Our target was a PTS EIIA type-1 domain-containing protein from Clostridiaceae, possibly a single domain of it. Its site was a patch of mostly hydrophobic strands, rimmed by polar and charged residues.

The target sequence: MAQKVDLYMPVRGELLPLNEVNNYLAEDSVDGLGVGILPQEDLFYAPVSGEVVLVGENHNVVGIAVTPELTILLHCGIHCEGLEGRGFSSYVRVGDQVTLGDKLLYMDRDYVSNHGDPTTPLIISNRTGVRHVNIDYSVTDIFQKFMEIHLK

The starting design, a 65-residue minibinder with four helices: REKKLDQIKDLVDTKKLSELIDEAKKIDNNPEIIRRIMKFASEQGVRGDLAFKVLLIALDIVYPD

Backbone model:
Amino acid sequence: MAQKVDLYMPVRGELLPLNEVNNYLAEDSVDGLGVGILPQEDLFYAPVSGEVVLVGENHNVVGIAVTPELTILLHCGIHCEGLEGRGFSSYVRVGDQVTLGDKLLYMDRDYVSNHGDPTTPLIISNRTGVRHVNIDYSVTDIFQKFMEIHLK
Amino acid sequence: REKKLDQIKDLVDTKKLSELIDEAKKIDNNPEIIRRIMKFASEQGVRGDLAFKVLLIALDIVYPD
């Protein structure tokens, strides 16, 4: 019955379909489960409570395990390979337990916009465990519920 | 599978990754699967966003639908 996970905006910003994120994934896997976020602030917060299981070496990716079968992946900034982590900071480490609304990542959007793309994909790691996802693309404000993940 | 792996064939040994994926499908622990794929990418010398690209493509194969 209670196989629903709600996600809350990790940053004030605008949502767009994941398949509209510019050249994020070059294949049909971009049709996977997730959204793109066009952030309007630099500081990102946990969209859900869970355990941090991934922090990218460039400090722009965080994975939060909500259940043993579901990890939420936040990728701050795309096409940023050449920055080698410049413009990014992490507030968390692998193994940390986070609560909804805890600080996760900082991205200097001004710096990133000059060298890459600040667009921020949010990805659901296990699409075979998901029955469907409801997304409210009109949500813009931080900490507002924007996604309901219904698990099988 | 082969089409998805072709996207990263210049980054990693896709035969070894395919073997890792087959083993990963036996694991009922999403964080452990992620950990193994990221470790594999690192061992192949893949860093940053490219390592994350390897992860996403591998997860798409582990969890096809």
């Amino acid at each position: 019955m209670a196989q629903k996970v709600d996600l809350y905006m990790p940053v004030r910003g605008e949502l767009l379909p994941l398949n509209e994120v510019n050249n994020y994934l070059a294949e049909d896997s971009v049709d996977g489960l997730g959204v793109g976020i066009l952030p309007q602030e630099d500081l990102f917060y946990a969209p859900v409570s869970g355990e941090v299981v991934l922090v990218g070496e460039n400090h722009n990716v965080v994975g939060i395990a909500v259940t043993p079968e579901l990890t939420i992946l936040l990728h701050c900034g795309i096409h940023c390979e050449g920055l080698e982590g410049r413009g990014f900071s992490s507030y968390v480490r692998v193994g940390d337990q986070v609560t909804l609304g805890d600080k996760l990542l900082y991205m200097d959007r001004d710096y990133v916009s000059n060298h890459g793309d600040p667009t921020t994909p949010l990805i659901i790691s296990n699409r075979t465990g998901v029955r469907h996802v409801n997304i409210d693309y009109s949500v813009t404000d931080i900490f507002q519920k924007f996604m309901e993940i219904h698990l099988k | 599978r082969e089409k998805k792996l072709d996207q990263i064939k210049d980054l990693v040994d896709t035969k070894k990754l395919s073997e890792l994926i087959d083993e990963a499908k036996k694991i009922d622990n999403n964080p452990e699967i992620i950990r193994r794929i990221m470790k594999f990418a690192s061992e192949q010398g893949v860093r940053g966003d490219l390592a994350f690209k390897v992860l996403l493509i591998a997860l798409d194969i582990v969890y096809p639908d």

The binder's third and fourth helices lay across the target's Val53, Leu54, Val61, Thr71 and Leu73. Every structure and outcome here was computed rather than measured, reflecting how a structure prediction model judged each variant's interface. Each variant was built on the best design so far, which I'll call the parent sequence.

The first variant changed aspartate 28 to lysine and asparagine 30 to aspartate. Asp28, in a loop, had sat near the target's like-charged Glu69, while Asn30, on helix 3, had hydrogen-bonded to the target's Thr71, Ser125 and Pro68 backbone. Predicted binding improved, and both changes were kept. Asp30 preserved those bonds and added one to the Thr71 backbone, while Lys28 only grazed the target. Either the added bond or relief of repulsion at position 28 could explain the gain.

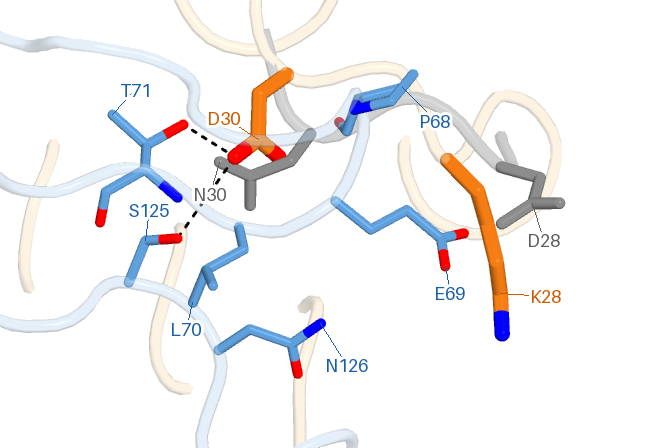
Asparagine 30 to aspartate and aspartate 28 to lysine, with old side chains gray, new ones orange, and target residues including Glu69, Thr71 and Ser125 blue. The close-ups each come from a single predicted structure, whose polar contacts are dashed; only those that persist from model to model count as bonds in the text.

Next came glutamate 2 to lysine and proline 31 to alanine. Glu2, on helix 1, had no lasting target contact, and Pro31 had rested on the target's Val53. The pair was expected to help, and joined the parent sequence. Ala31 still met Val53 and Lys2 found no steady partner, so the contacts left the gain unexplained.

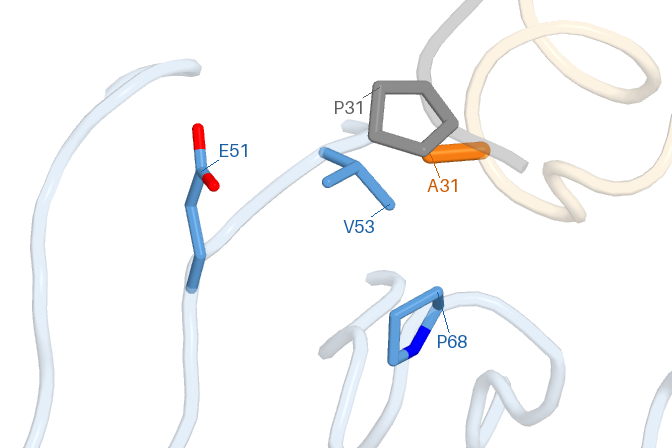
Proline 31 to alanine, beside the target's Glu51, Val53 and Pro68.

Lysine 3 to arginine was paired with leucine 50 to isoleucine. Lys3 had formed a salt bridge with the target's Asp28, and Leu50, on helix 4, had leaned on its Glu81. Predicted binding was essentially unchanged, so the parent sequence stood. Both replacements kept those partners, as their similar chemistry would suggest.

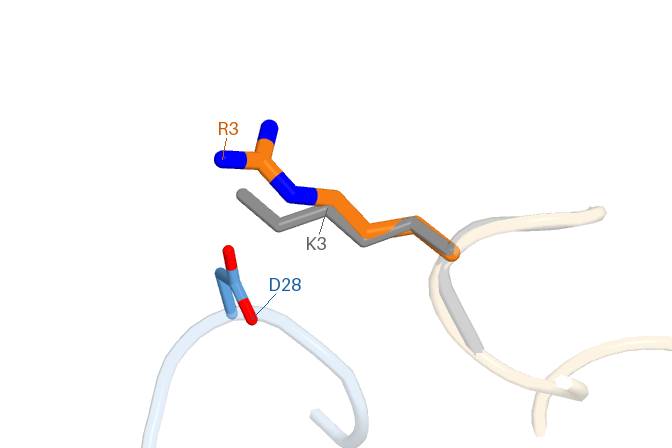
Lysine 3 to arginine, with the target's Asp28.

Another variant changed aspartate 30 to threonine and tyrosine 63 to histidine. Asp30 had bonded to the target's Thr71 and Ser125, while Tyr63, in the binder's tail, had lain along Ser125 through Thr128. This reduced predicted binding. Thr30 lost the Thr71 and Ser125 bonds, and His63 touched only Asn126. Either loss could have loosened this edge of the interface.

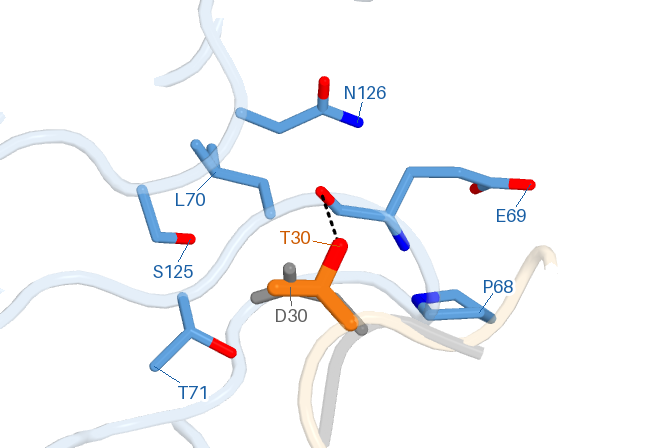
Aspartate 30 to threonine, among the target's Glu69, Thr71 and Ser125.

On helix 4, aspartate 49 to alanine came with leucine 59 to isoleucine. Asp49 had hydrogen-bonded to the target's Asn60 and His75, close to Glu81, and Leu59 had touched its Ser125. Predicted binding fell sharply. Ile59 still reached Ser125, but Ala49 merely rested on Glu81. The lost hydrogen bonds probably outweighed any relief of charge repulsion, though isoleucine may also have contributed.

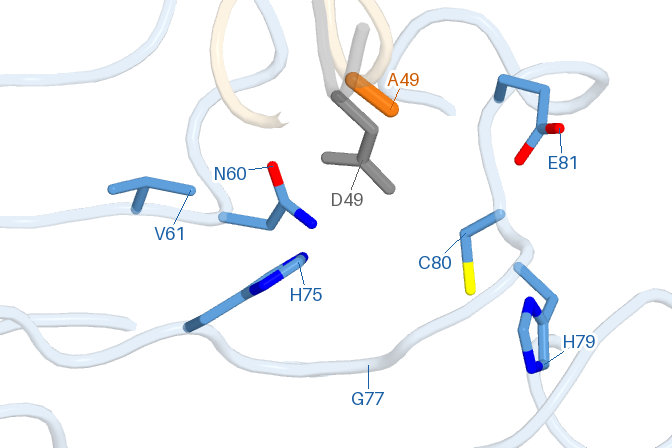
Aspartate 49 to alanine, facing the target's Asn60, His75 and Glu81.

Then came alanine 31 to lysine and phenylalanine 52 to isoleucine. Ala31 had touched the target's Val53, and Phe52, on helix 4, had nestled among its Leu54, Val61, Leu73 and His75. The prediction stayed about level, and neither change was kept. Lys31 gained a salt bridge to the target's Glu51, while Ile52 lost Leu54 and Leu73, so a gain may have offset a loss.

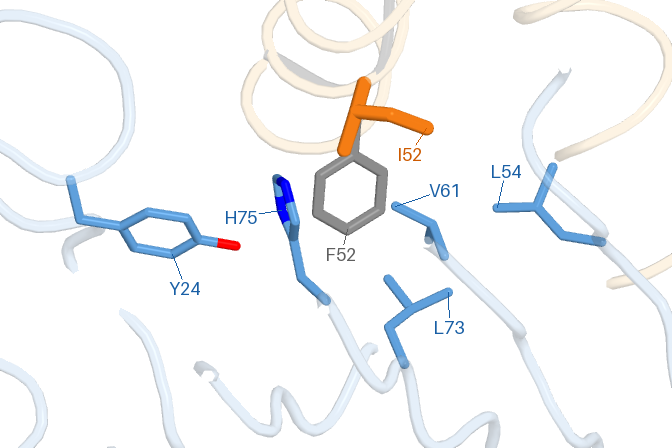
Phenylalanine 52 to isoleucine, with the target's Leu54, Val61, Leu73 and His75.

The next changes were asparagine 29 to lysine, in the loop before helix 3, and leucine 55 to asparagine, on helix 4. The old residues had only brushed the target's Pro68 and Leu54, respectively. Predicted binding was greatly reduced, and the binder could not be placed reliably. Such faint contacts explained little, but perhaps Leu55 supported the binder's own fold in a way polar asparagine could not.

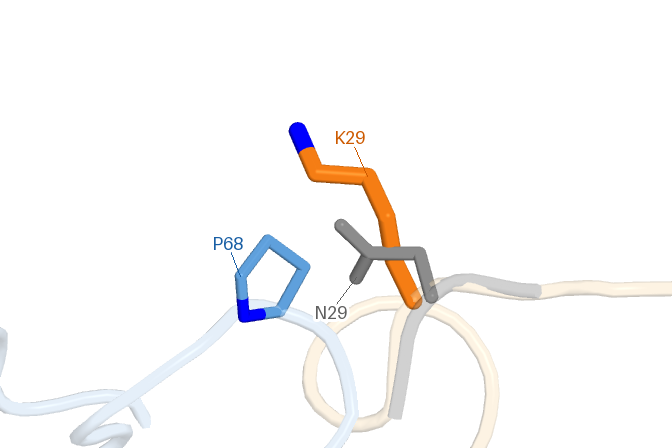
Asparagine 29 to lysine, near the target's Pro68.

Alanine 31 to proline was then tried with arginine 47 to tyrosine. Ala31 had sat against the target's Val53, and Arg47, in the loop before helix 4, had made a salt bridge with its Glu57. These changes were expected to hurt badly, and no trustworthy arrangement of the complex emerged. Earlier designs had accommodated Pro31, so losing the bridge seemed the likelier cause, although it was not tested alone.

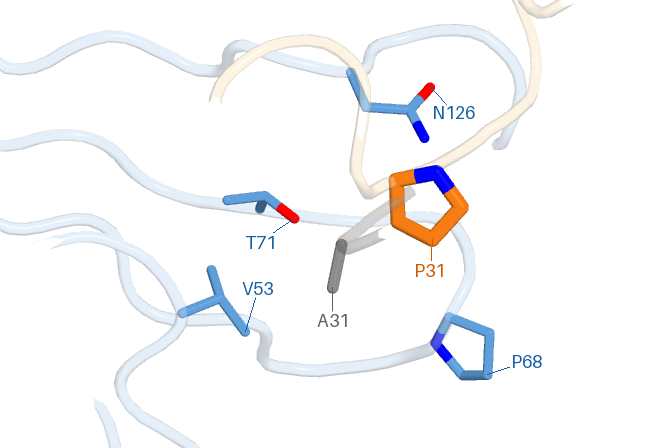
Alanine 31 to proline, beside the target's Val53, Pro68 and Thr71.

Arginine 47 to asparagine followed, together with tyrosine 63 to leucine. Arg47 had paired with the target's Glu57, and Tyr63 had covered its Ser125, Asn126 and Thr128. Predicted binding dropped steeply. Asn47 scarcely reached Glu57, Leu63 held only Asn126, and the binder's Asp30 lost its bonds to Thr71. The shorter side chains probably weakened two separate parts of the interface.

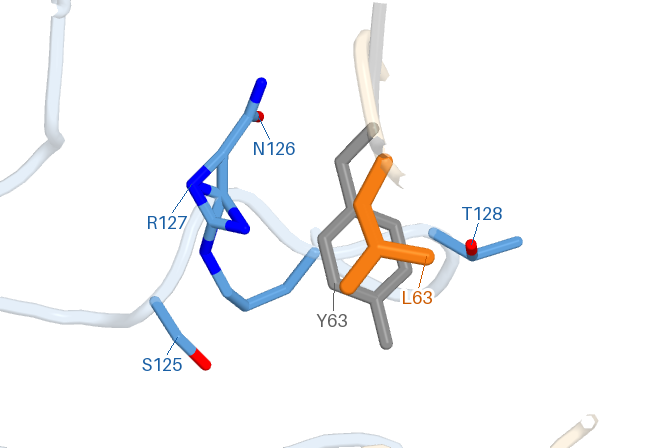
Tyrosine 63 to leucine, along the target's Ser125 through Thr128.

In the middle of helix 4, a variant changed leucine 55 to isoleucine and leucine 56 to glutamate. Leu55 had skimmed the target's Leu54, and Leu56 had pressed against its Tyr24. The result was a large reduction in predicted binding, with no dependable placement of the binder. Burying a charge against a hydrophobic surface is costly, which made Glu56 a plausible cause, though Ile55 could not be cleared.

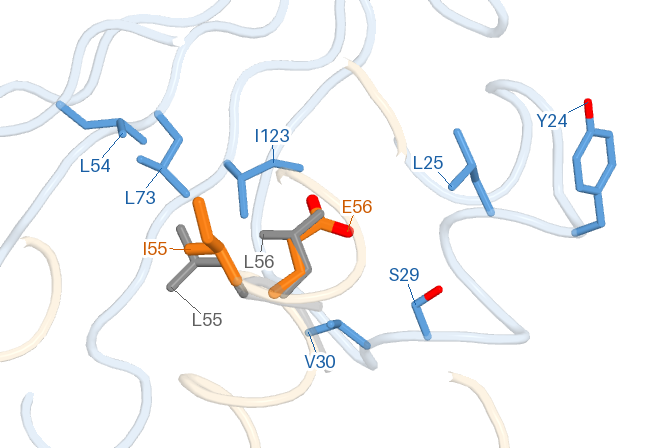
Leucine 56 to glutamate and leucine 55 to isoleucine, near the target's Tyr24, Leu54 and Ile123.

Next were alanine 31 to valine and tyrosine 63 to glutamine. Ala31 had met the target's Val53, while Tyr63 had spanned Ser125 to Thr128, with a backbone hydrogen bond to Arg127. Predicted binding declined. Val31 kept its contact, and Gln63 kept the Arg127 bond and added one to the Thr128 backbone, but no longer packed against Ser125 or Thr128. An extra hydrogen bond may have been poor compensation for a broad ring.

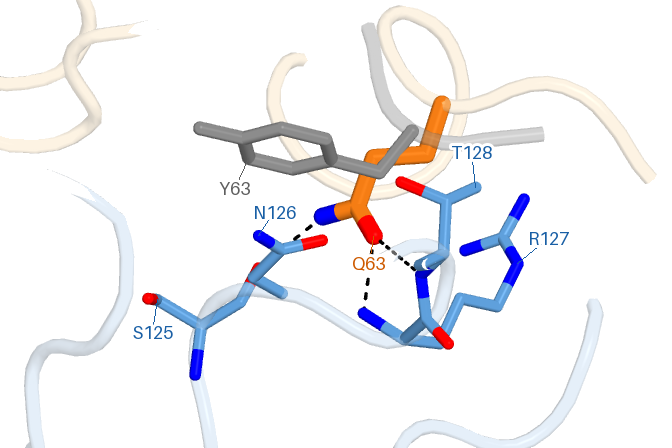
Tyrosine 63 to glutamine, with the target's Asn126, Arg127 and Thr128.

Leucine 56 to valine was combined with tyrosine 63 to threonine. On the target, Leu56 had touched Tyr24, and Tyr63 the stretch from Ser125 to Thr128. Predicted binding was much reduced. Val56 met the target's Val30 instead, Thr63 engaged only Asn126 and Arg127, and the binder's Asp30 lost its Ser125 bond. These small, branched side chains probably could not fill the space left behind.

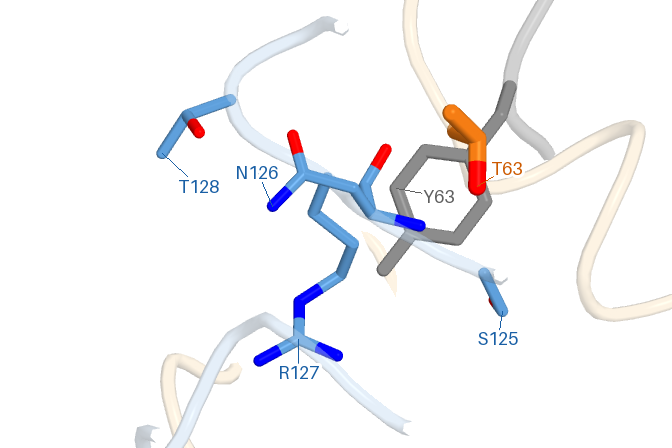
Tyrosine 63 to threonine, beside the target's Ser125 through Thr128.

Then came alanine 24 to leucine and aspartate 60 to leucine. Ala24, on helix 2, had no steady target partner. Asp60, on helix 4, had made a salt bridge with the target's Arg127 but also sat near its Asp31. Predicted binding improved, and this became the parent sequence. Leu60 settled against the target's Glu27 and Leu33, keeping a backbone bond to Arg127, and the binder's Lys4 gained a salt bridge to Glu27. Trading repulsion for nonpolar packing plausibly helped, though Leu24, still off the interface, might have acted through the fold.

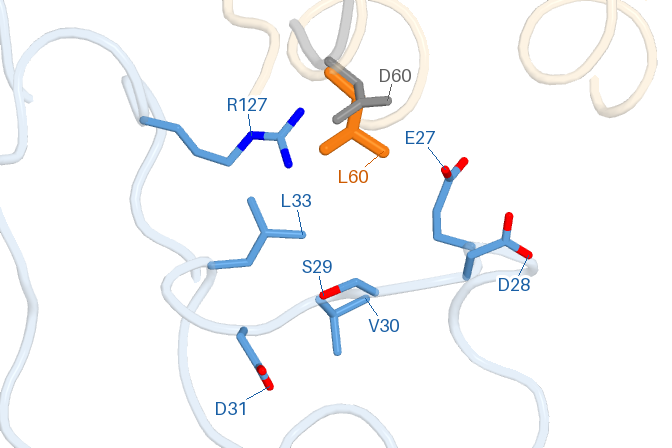
Aspartate 60 to leucine, among the target's Glu27, Asp31, Leu33 and Arg127.

The following variant changed aspartate 30 to tyrosine and leucine 60 to methionine. Asp30 had bonded to the target's Pro68, Thr71 and Ser125, and Leu60 had contacted its Glu27, Leu33 and Arg127. The combination was expected to hurt severely. Tyr30 still bonded to Ser125 but lost the Pro68 and Thr71 bonds, while Met60 retained only Leu33. The ring was probably too bulky for that polar niche, though methionine may have shared the cost.

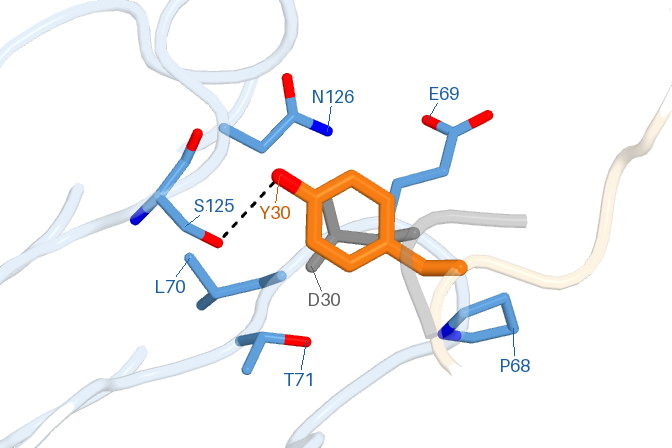
Aspartate 30 to tyrosine, with the target's Pro68, Thr71, Ser125 and Asn126.

Asparagine 29 to arginine came with phenylalanine 52 to valine. Asn29 had lightly touched the target's Pro68, and Phe52 had covered its Leu54, Val61, Leu73 and His75. Predicted binding was reduced. Arg29 remained marginal, and Val52 lost Leu54 and Leu73, just as isoleucine had. This time no new salt bridge accompanied that loss, which may explain the different outcome.

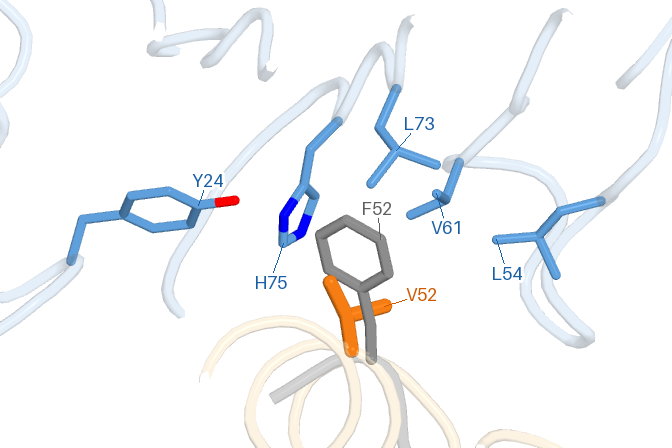
Phenylalanine 52 to valine, facing the target's Leu54, Val61, Leu73 and His75.

Leucine 59 to aspartate was paired with tyrosine 63 to glutamine. Both old residues had rested on the target's Ser125, with Tyr63 extending to Thr128. The changes lowered predicted binding. Asp59 bonded to Ser125 and formed a salt bridge with Arg127, and Gln63 bonded to the target's Ile124 backbone. However, the binder's Lys4, Asp30 and Leu60 each lost a polar interaction, suggesting that the new contacts came at the expense of existing ones.

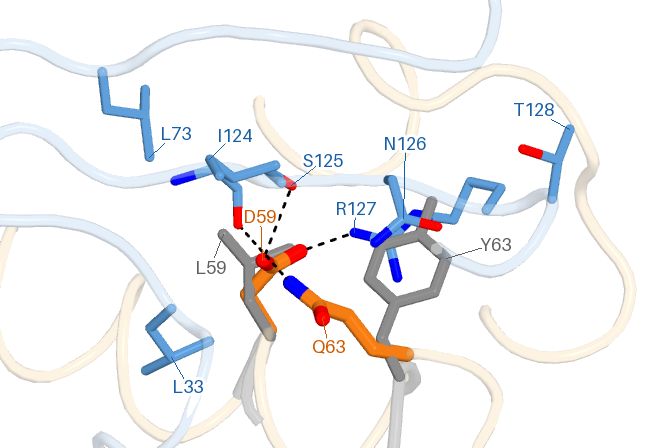
Tyrosine 63 to glutamine and leucine 59 to aspartate, near the target's Ile124, Ser125 and Arg127.

The best design overall therefore carried glutamate 2 to lysine, alanine 24 to leucine, aspartate 28 to lysine, asparagine 30 to aspartate, proline 31 to alanine and aspartate 60 to leucine. Its predicted binding was greatly improved over the start, and its interface was modelled with confidence.

Its sequence: RKKKLDQIKDLVDTKKLSELIDELKKIKNDAEIIRRIMKFASEQGVRGDLAFKVLLIALLIVYPD

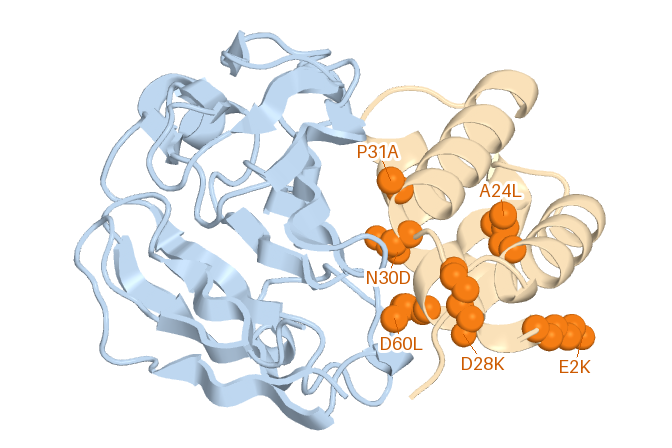
The final complex, with the target pale blue, the binder pale orange and side chains that differ from the start as orange spheres.

So what did this target want from a binder? Because the changes came in pairs, the lesson for any one position remained an inference. At the centre, the predictions favored substantial hydrophobic side chains on helix 4: Phe52 over the target's strands, Leu56 against its Tyr24 and Ile123, and Leu60 against its Leu33. Around the rim they favored short hydrogen-bond acceptors, with Asp30 at the target's Thr71 and Ser125 and Asp49 at its Asn60. They also favored the positive Arg47 opposite the target's Glu57, and the ring of Tyr63 along its Ser125 to Thr128.

The predictions went against variants that put threonine or tyrosine at binder position 30, introduced polar or charged residues at 55, 56 or 59, or replaced Arg47, Asp49 or Tyr63. On the whole, they favored preserving the hydrophobic packing and its polar anchors, while removing the binder's negative charges at 28 and 60, which had sat beside acidic target residues.